The target is a bacterial enzyme of the YggS family, whose members carry the cofactor pyridoxal phosphate. The site is a patch of helices, loops and a short strand that offers both hydrophobic side chains and exposed backbone.

Target sequence: MQEARAKIPLLPSHLRWHFIGHLQKNKIRHALPLFEMIHSVDSLGLAQAIDRIAQEDGLHLRILLEVNVAGEGSKFGFKTTTLRAELESLLMLSRLSIEGLMCIPPLAEEPEASRRYFVELRELRDAIEKEFQVKLPQLSMGMTNDYSVAVEEGATLVRVGTAIFGERRRRNTD

The binder is a 113-residue nanobody, which starts as: QVQLQESGGGLVQAGGSLRLSCAASGNSYRIYVMGWYRQAPGKEREFVAAISRSGNTKYADSVKGRFTISRDNAKNTVYLQMNSLKPEDTAVYYCASNRGSYWGQGTQVTVSS

Computed backbone of the complex, before any changes:
């Protein structure tokens, strides 16, 4: 967050910035003008807070809903039952365009170990599209080590932060 | 698949009223949110009003108090009652399901001064 605030004004204005980290409610107002899309919306309460602040500030935001594919071991991301129960309320939020789903599966040593989570997210997206008659074109999944597997399973957005910001050691010496 | 058909647009004098209708067909029993958007010449399409299947409503600030959205779930039809119309309400009005997953063809509303 602080690093993005410092760097975005210094970079070419045609870059399209996406937020994928955990978004605390007290940081929303600072984040919204900086990012074209927020991937990490993982509760109705957070979505409602973003919508209210977007209305106050005259913004329209594109979002993805973060889904908990890791199960009970993670505290982030919608559970699938909660997502289905709350989707009607999410669809009423006038400042948000819900464009798809996002996941961050458990770290794995082999890229193929992540494939089942990517499949799970895609199948959930397809089921929700059919069940609710909505279009969710985006699947944000896959990182530097497993993006090829994610793309094979239908990822439309991948996370390659090391390639963009460099390795942590080089970035810190900038 | 959902198909949306608008009706009720037209020409009206400032201060007048119109009622728009949007009938949904196809897999319309699964439409949880229906709404209206509008696009004036040279402007972006903007939100006007939405109504959930359970009856909750939301309005753009520019139309609150003048427009009323309602829904007949048995007929899968949503209505927009537009009162106290102003020239700035002139636009093509679009019906949409589930936040723009499906759109109607649009109906022209023209408010003369």
């Amino acid at each position: 967050m602080q690093e993005a605030r410092a760097k975005i004004p210094l970079l070419p204005s045609h870059l399209r910035w996406h937020f994928i980290g955990h978004l605390q409610k007290n940081k929303i107002r600072h984040a919204l003008p900086l990012f074209e899309m927020i991937h990490s919306v993982d509760s109705l309460g957070l979505a409602q807070a973003i919508d209210r602040i977007a209305q106050e500030d005259g913004l329209h935001l594109r979002i993805l809903l973060e889904v908990n594919v890791a199960g009970e071991g993670s505290k982030f991301g919608f559970k699938t039952t909660t997502l289905r129960a709350e989707l009607e309320s999410l669809l009423m939020l006038s400042r948000l365009s819900i464009e798809g789903l996002m996941c961050i599966p458990p770290l794995a040593e082999e890229p193929e170990a992540s494939r089942r989570y990517f499949v799970e997210l895609r199948e959930l997206r397809d089921a929700i599209e059919k069940e609710f008659q909505v279009k969710l074109p985006q699947l944000s999944m896959g990182m530097t080590n497993d993006y090829s597997v994610a793309v094979e399973e239908g990822a439309t957005l991948v996370r390659v932060g090391t390639a963009i910001f460099g390795e942590r050691r080089r970035r810190n010496t900038d | 698949q959902v198909q949306l058909q608008e009706s009720g647009g037209g020409l009206v004098q400032a201060g007048g009223s119109l009622r728009l209708s949007c009938a949904a067909s196809g897999n319309s029993y699964r439409i949880y949110v229906m709404g209206w958007y509008r696009q004036a010449p040279g402007k972006e399409r903007e939100f006007v009003a939405a109504i959930s299947r359970s009856g909750n409503t939301k309005y753009a600030d520019s139309v609150k108090g003048r427009f009323t959205i309602s829904r007949d779930n048995a007929k899968n039809t949503v209505y927009l009652q537009m009162n106290s119309l102003k020239p700035e309400d002139t636009a093509v009005y679009y019906c949409a399901s589930n936040r723009g997953s499906y759109w109607g063809q649009g109906t022209q509303v023209t408010v003369s001064s």

Residues are numbered sequentially along each chain, not by an antibody scheme. Every verdict on binding, like every structure, is computed rather than measured. Each trial edits the current lead, the best design so far, and is compared with it.

## Trial 1: R30N+Y32T+S101Q

In the binder's CDR1 loop, R30 grazes the target and Y32 rests against target E88 and F132. In CDR3, S101 touches target V134 and hydrogen-bonds to K135.

Predicted binding is improved, and all three edits carry forward. T32 adds contact with target L91 and a bond to the F132 backbone, Q101 holds the K135 backbone, and N30 stays peripheral. Binder F47 and N98 lose some contacts. Threonine's new bond may help, but no edit is tested alone.

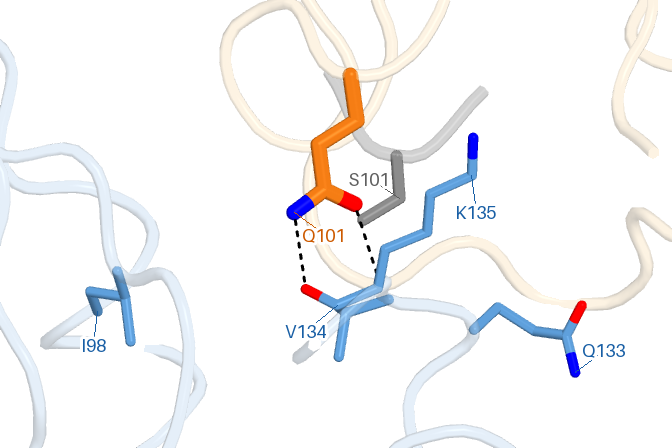
S101Q near target V134 and K135, with the old side chain gray, the new one orange and target residues blue. The close-ups each come from a single predicted structure, whose polar contacts are dashed; the description keeps to bonds found in a majority of the models.

## Trial 2: N98F

N98, in CDR3, bonds to the backbone of target Q133 and touches V134. The edit brings a large predicted loss. The nanobody can no longer be placed reliably, so there are no contacts to read. The ring may simply be too big for this spot.

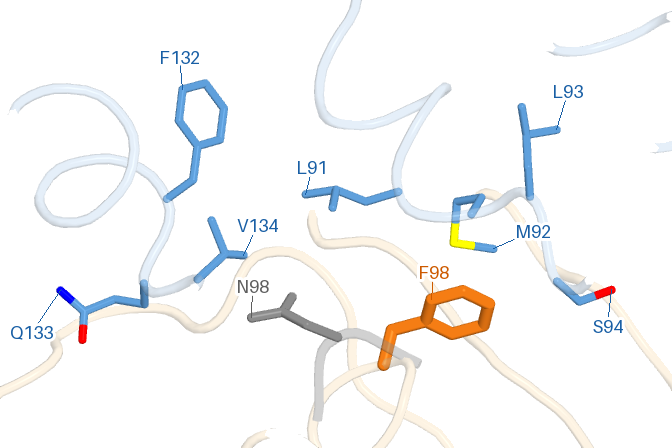
N98F among target L91, F132, Q133 and V134.

## Trial 3: Y29L+V33L+S54D

In CDR1, Y29 has no lasting contact, while V33 sits against target L91 and M92. In CDR2, S54 hydrogen-bonds to target E88.

Predicted binding is sharply reduced, and no dependable pose emerges. Leucine at 33 could crowd the hydrophobic patch, or aspartate could repel E88, but this trial cannot separate the causes.

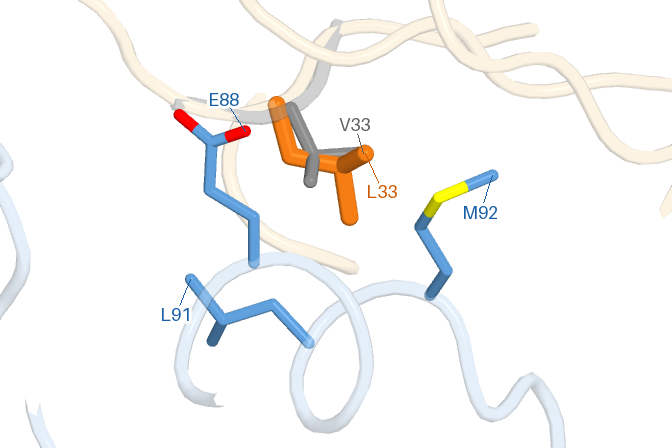
V33L beside target E88, L91 and M92.

## Trial 4: R99N

CDR3's R99 lies along target L91, M92 and S94 and bonds to the backbone of L93 and S94.

The swap is predicted to boost binding and joins the current lead. N99 bonds to the backbone of target L93 and L96, and framework F47 regains contact with target S94. A compact amide probably fits this stretch of backbone more easily than a long, charged arginine.

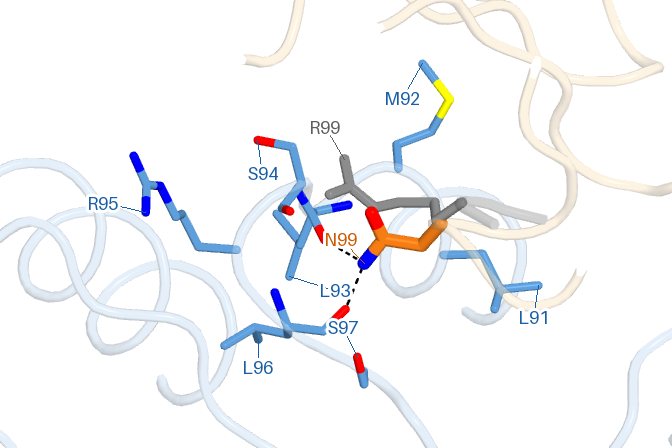
R99N beside target L93, S94 and L96.

## Trial 5: T32Y+R53S

T32 touches target E88, L91 and F132 and bonds to the F132 backbone. R53, in CDR2, bonds to the backbone of target E131 and leans on F132.

The result is a large predicted loss. Y32 still touches E88 and F132 but makes no backbone bonds. S53 bonds to target E88 instead, while binder S52 loses its own bond there. Loosening two holds on the same helix end is the likely cost.

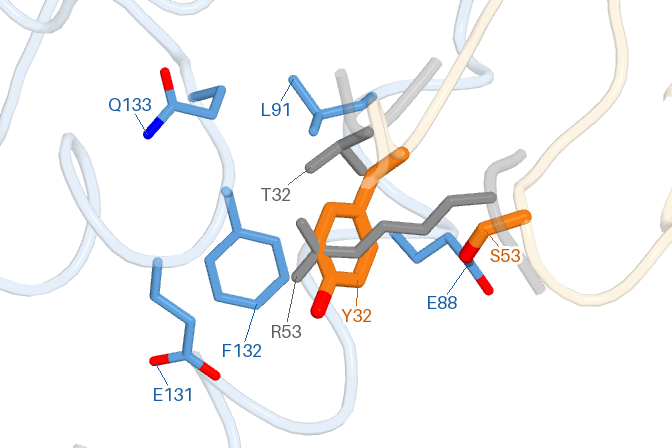
T32Y+R53S near target E88, E131 and F132.

## Trial 6: S28Y+Q101K

S28, in CDR1, only brushes target Q133, whereas Q101 lies against target K135 and bonds to its backbone.

This pair is predicted to diminish binding greatly. Neither new residue keeps a stable contact, and binder R53, N99 and Y102 lose interactions too. Placing a lysine beside the positive K135 is a plausible cause, though the tyrosine may contribute.

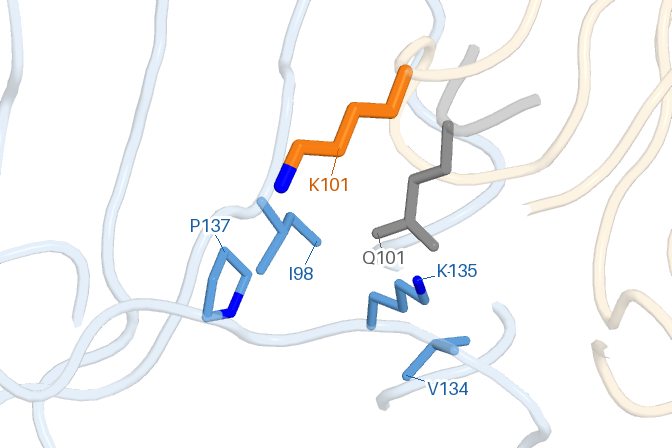
Q101K near target V134 and K135.

## Trial 7: R53S

R53, which reaches target F132 and the E131 backbone, now changes alone. Predicted binding is reduced. S53 bonds to target E88, but the arginine's contacts go, as does binder T32's packing against F132. In this design, the new bond apparently does not compensate. The steeper fall in trial 5 suggests that T32Y does harm of its own.

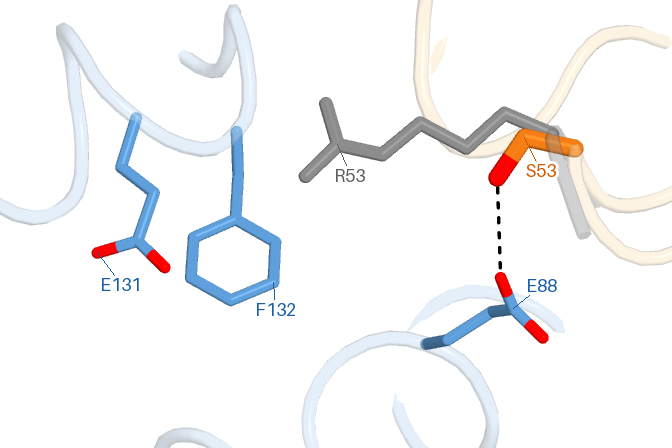
R53S with target E88, E131 and F132.

## Trial 8: I51F+S52D+Y102K

In CDR2, I51 skims target M92, while S52 touches M92 and hydrogen-bonds to E88. CDR3's Y102 rests on target K135.

A large predicted loss follows, with no trustworthy pose. Aspartate near E88 and lysine near K135 would each bring like charges together, and phenylalanine adds bulk. Any of these could be responsible.

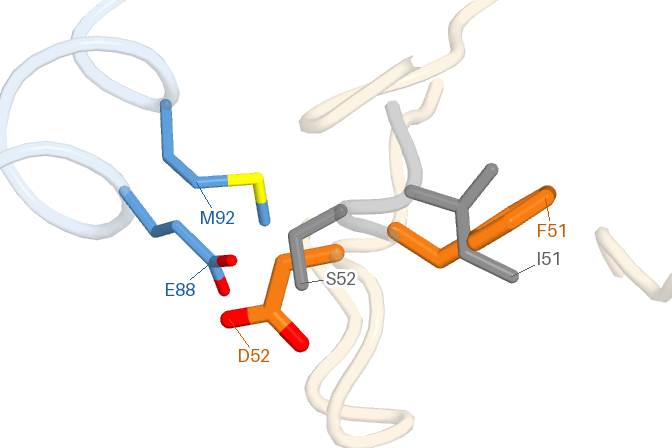
I51F+S52D near target E88 and M92.

## Trial 9: T32Y+N99Q

T32 touches target E88 and L91 and holds the F132 backbone, while N99 holds the backbone of target L93 and L96.

Together, the edits are predicted to diminish binding. Q99 reaches further, adding bonds to the backbone of target L90 and I98. Y32, however, trades the F132 backbone for that of E131, which binder R53 releases. The tyrosine may outweigh any benefit from glutamine, whose own effect is unknown.

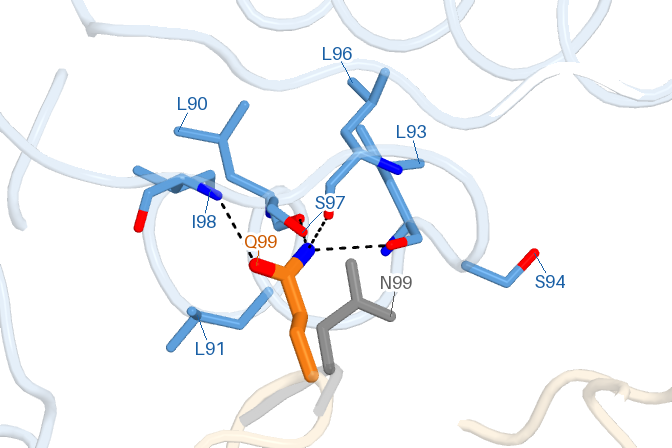
N99Q among target L90, L93, L96 and I98.

## Trial 10: S52F+R53N

S52 sits against target E88 and M92, and R53 reaches target E131 and F132.

Predicted binding is much reduced. The nanobody shifts, with F52 on target E88, L91 and M92, and N53 on Q133. Binder T32 loses its packing and a hydrogen bond at F132. The ring finds hydrophobic partners, but perhaps only by pushing the binder out of position.

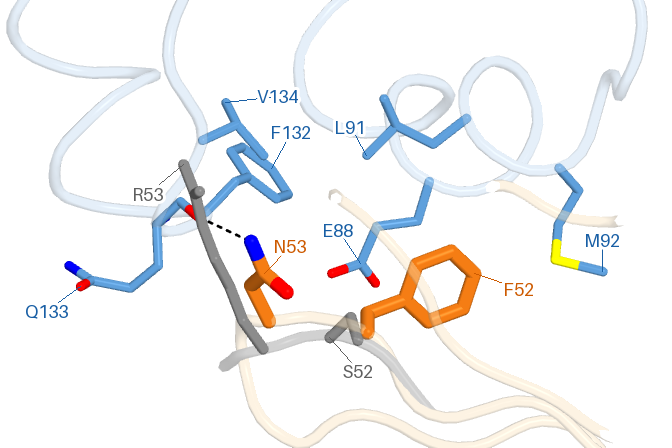
S52F+R53N near target E88, M92 and Q133, with the old binder laid onto the new pose.

## Trial 11: N98A+G100R

N98 touches target V134 and bonds to the Q133 backbone. Nearby in CDR3, G100 makes no consistent contact.

The outcome is a predicted gain, and both edits enter the current lead. A98 nestles against target L91, while R100 lies on S94 and bonds to the L93 and L96 backbone. Binder N99 moves on to target S97 and the I98 backbone, and binder N30 gains a bond to Q133, although T32 leaves E88 and L91. CDR3's wider hold on exposed backbone probably explains the gain, which cannot be assigned to either edit alone.

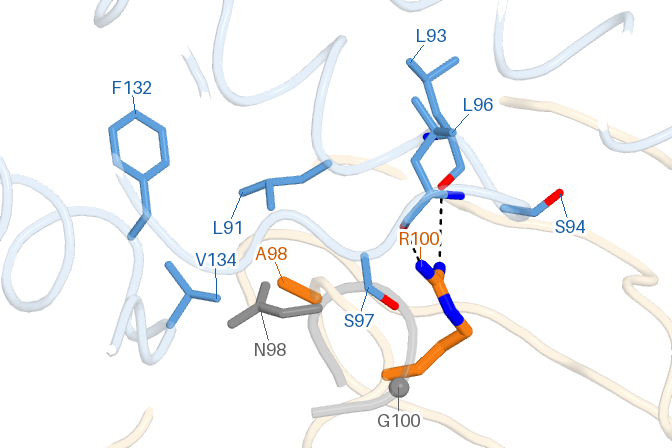
N98A+G100R near target L91, L93, S94 and L96.

## Trial 12: N30S+S54D

N30 bonds through its backbone to target Q133, and S54 bonds to target E88.

Predicted binding is essentially unchanged, so the current lead stays. S30 only grazes Q133, and D54 puts a negative charge beside E88. New packing by binder T32 and R53 may offset this. The tolerance also hints that S54D alone does not explain trial 3.

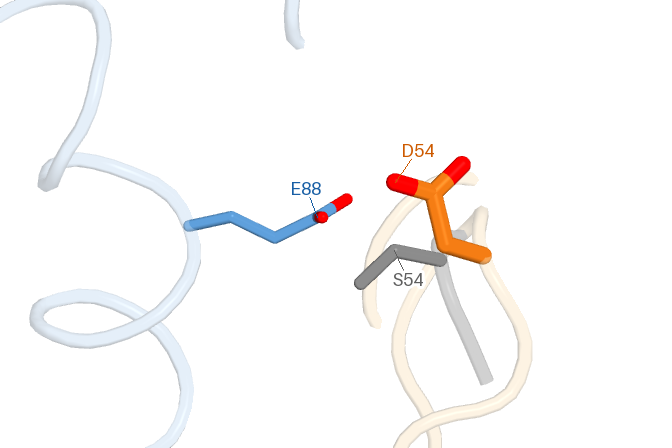
S54D beside target E88.

## Trial 13: N99G

N99 now lies against target S97, I98 and V134 and bonds to the I98 backbone.

Removing its side chain causes a large predicted loss. G99 scarcely reaches the target, binder R100 loses L93 and S94, and binder N30 loses its bond to Q133. Asparagine seems both to grip the strand and to steady a loop that glycine leaves too flexible.

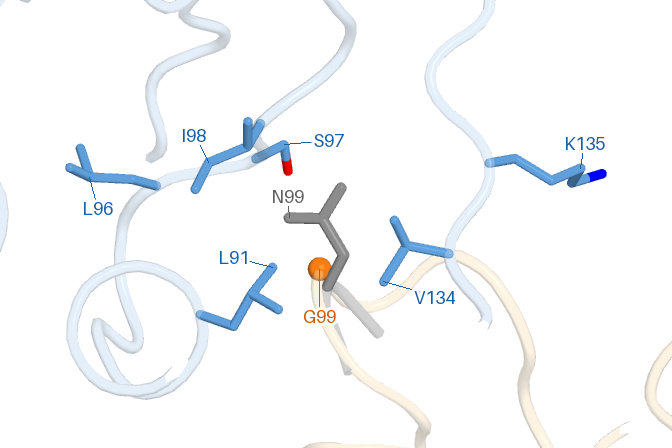
N99G near target S97, I98 and V134.

## Trial 14: S52T+R53S+N56V

S52 touches target E88 and M92. In the current lead, R53 only brushes target E88, E131 and F132, and N56, also in CDR2, skims M92.

There is no clear predicted gain or loss, and the edits are not kept. T52 preserves the packing, V56 stays marginal, and S53 bonds to E88 as binder S54 lets go. R53S may cost less than in trial 7 because the arginine now has little contact to lose.

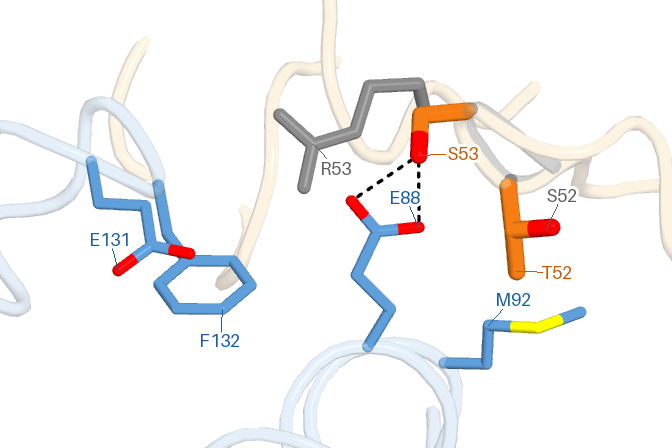
S52T+R53S near target E88, M92 and F132.

## Trial 15: S54K

S54 hydrogen-bonds to target E88. With lysine in its place, predicted binding is about the same, and the current lead stands. K54 rests against E88 without forming a salt bridge. Taken with trial 12, this suggests that charge matters little here.

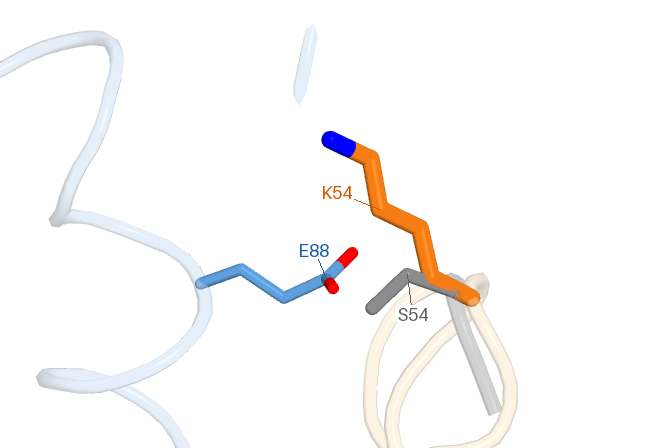
S54K beside target E88.

## Trial 16: S52T+R53S+S54K

All three positions border target E88: S52 presses on it and on M92, R53 grazes it, and S54 bonds to it.

The combination leaves predicted binding roughly level and is not adopted. T52 keeps the packing, S53 bonds to E88, K54 hardly reaches it, and binder R100 loses its bond to target L93. One serine appears able to stand in for another as E88's partner.

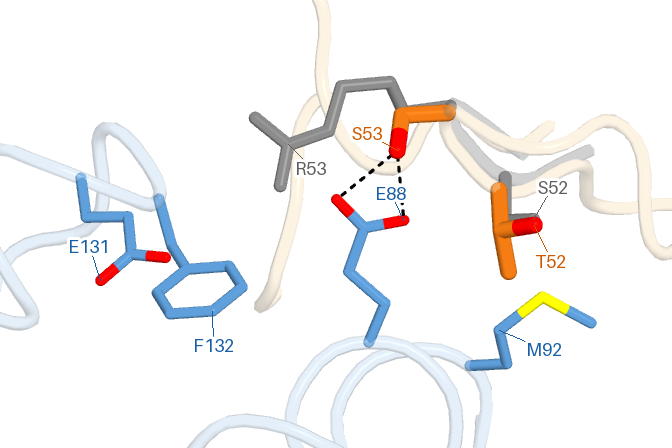
S52T+R53S with target E88, M92, E131 and F132.

## What the target wants

The best design comes from trial 11 and carries R30N+Y32T+N98A+R99N+G100R+S101Q. Its predicted binding is greatly improved over the start, and its interface is modelled with confidence.

Final sequence: QVQLQESGGGLVQAGGSLRLSCAASGNSYNITVMGWYRQAPGKEREFVAAISRSGNTKYADSVKGRFTISRDNAKNTVYLQMNSLKPEDTAVYYCASANRQYWGQGTQVTVSS

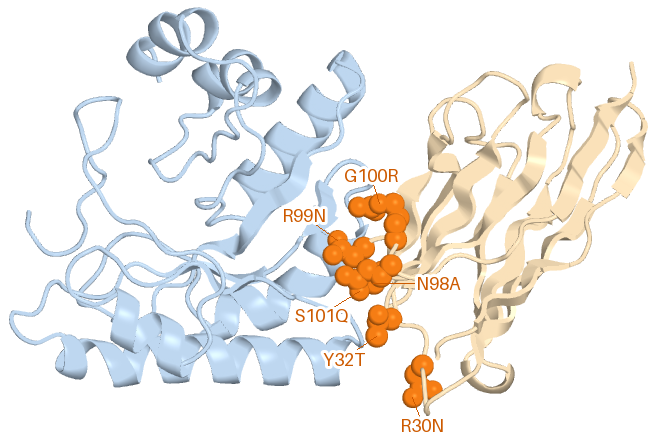
The whole final complex, with the target pale blue, the binder pale orange and side chains that differ from the start as orange spheres.

The predictions favor a binder that hydrogen-bonds to the target's exposed backbone. Compact, polar T32 and N99 hold target F132 and I98 respectively, the longer R100 reaches target L93 and L96, and neutral Q101 meets target K135. Small binder side chains at V33, A50, S52 and A98 cover the hydrophobic patch of target L91 and M92. Binder K58 forms a salt bridge with target D51, and binder F47 touches S94, though neither is tested by an edit.

Binder position 54 accepts either charge, and R53 appears to matter only while it engages the target. The predictions disfavor phenylalanine at 98, glycine at 99 and, most likely, tyrosine at 32. On the weaker evidence of combined edits, they also argue against extra bulk at 33, an aromatic or acidic residue at 52, and lysines facing target K135.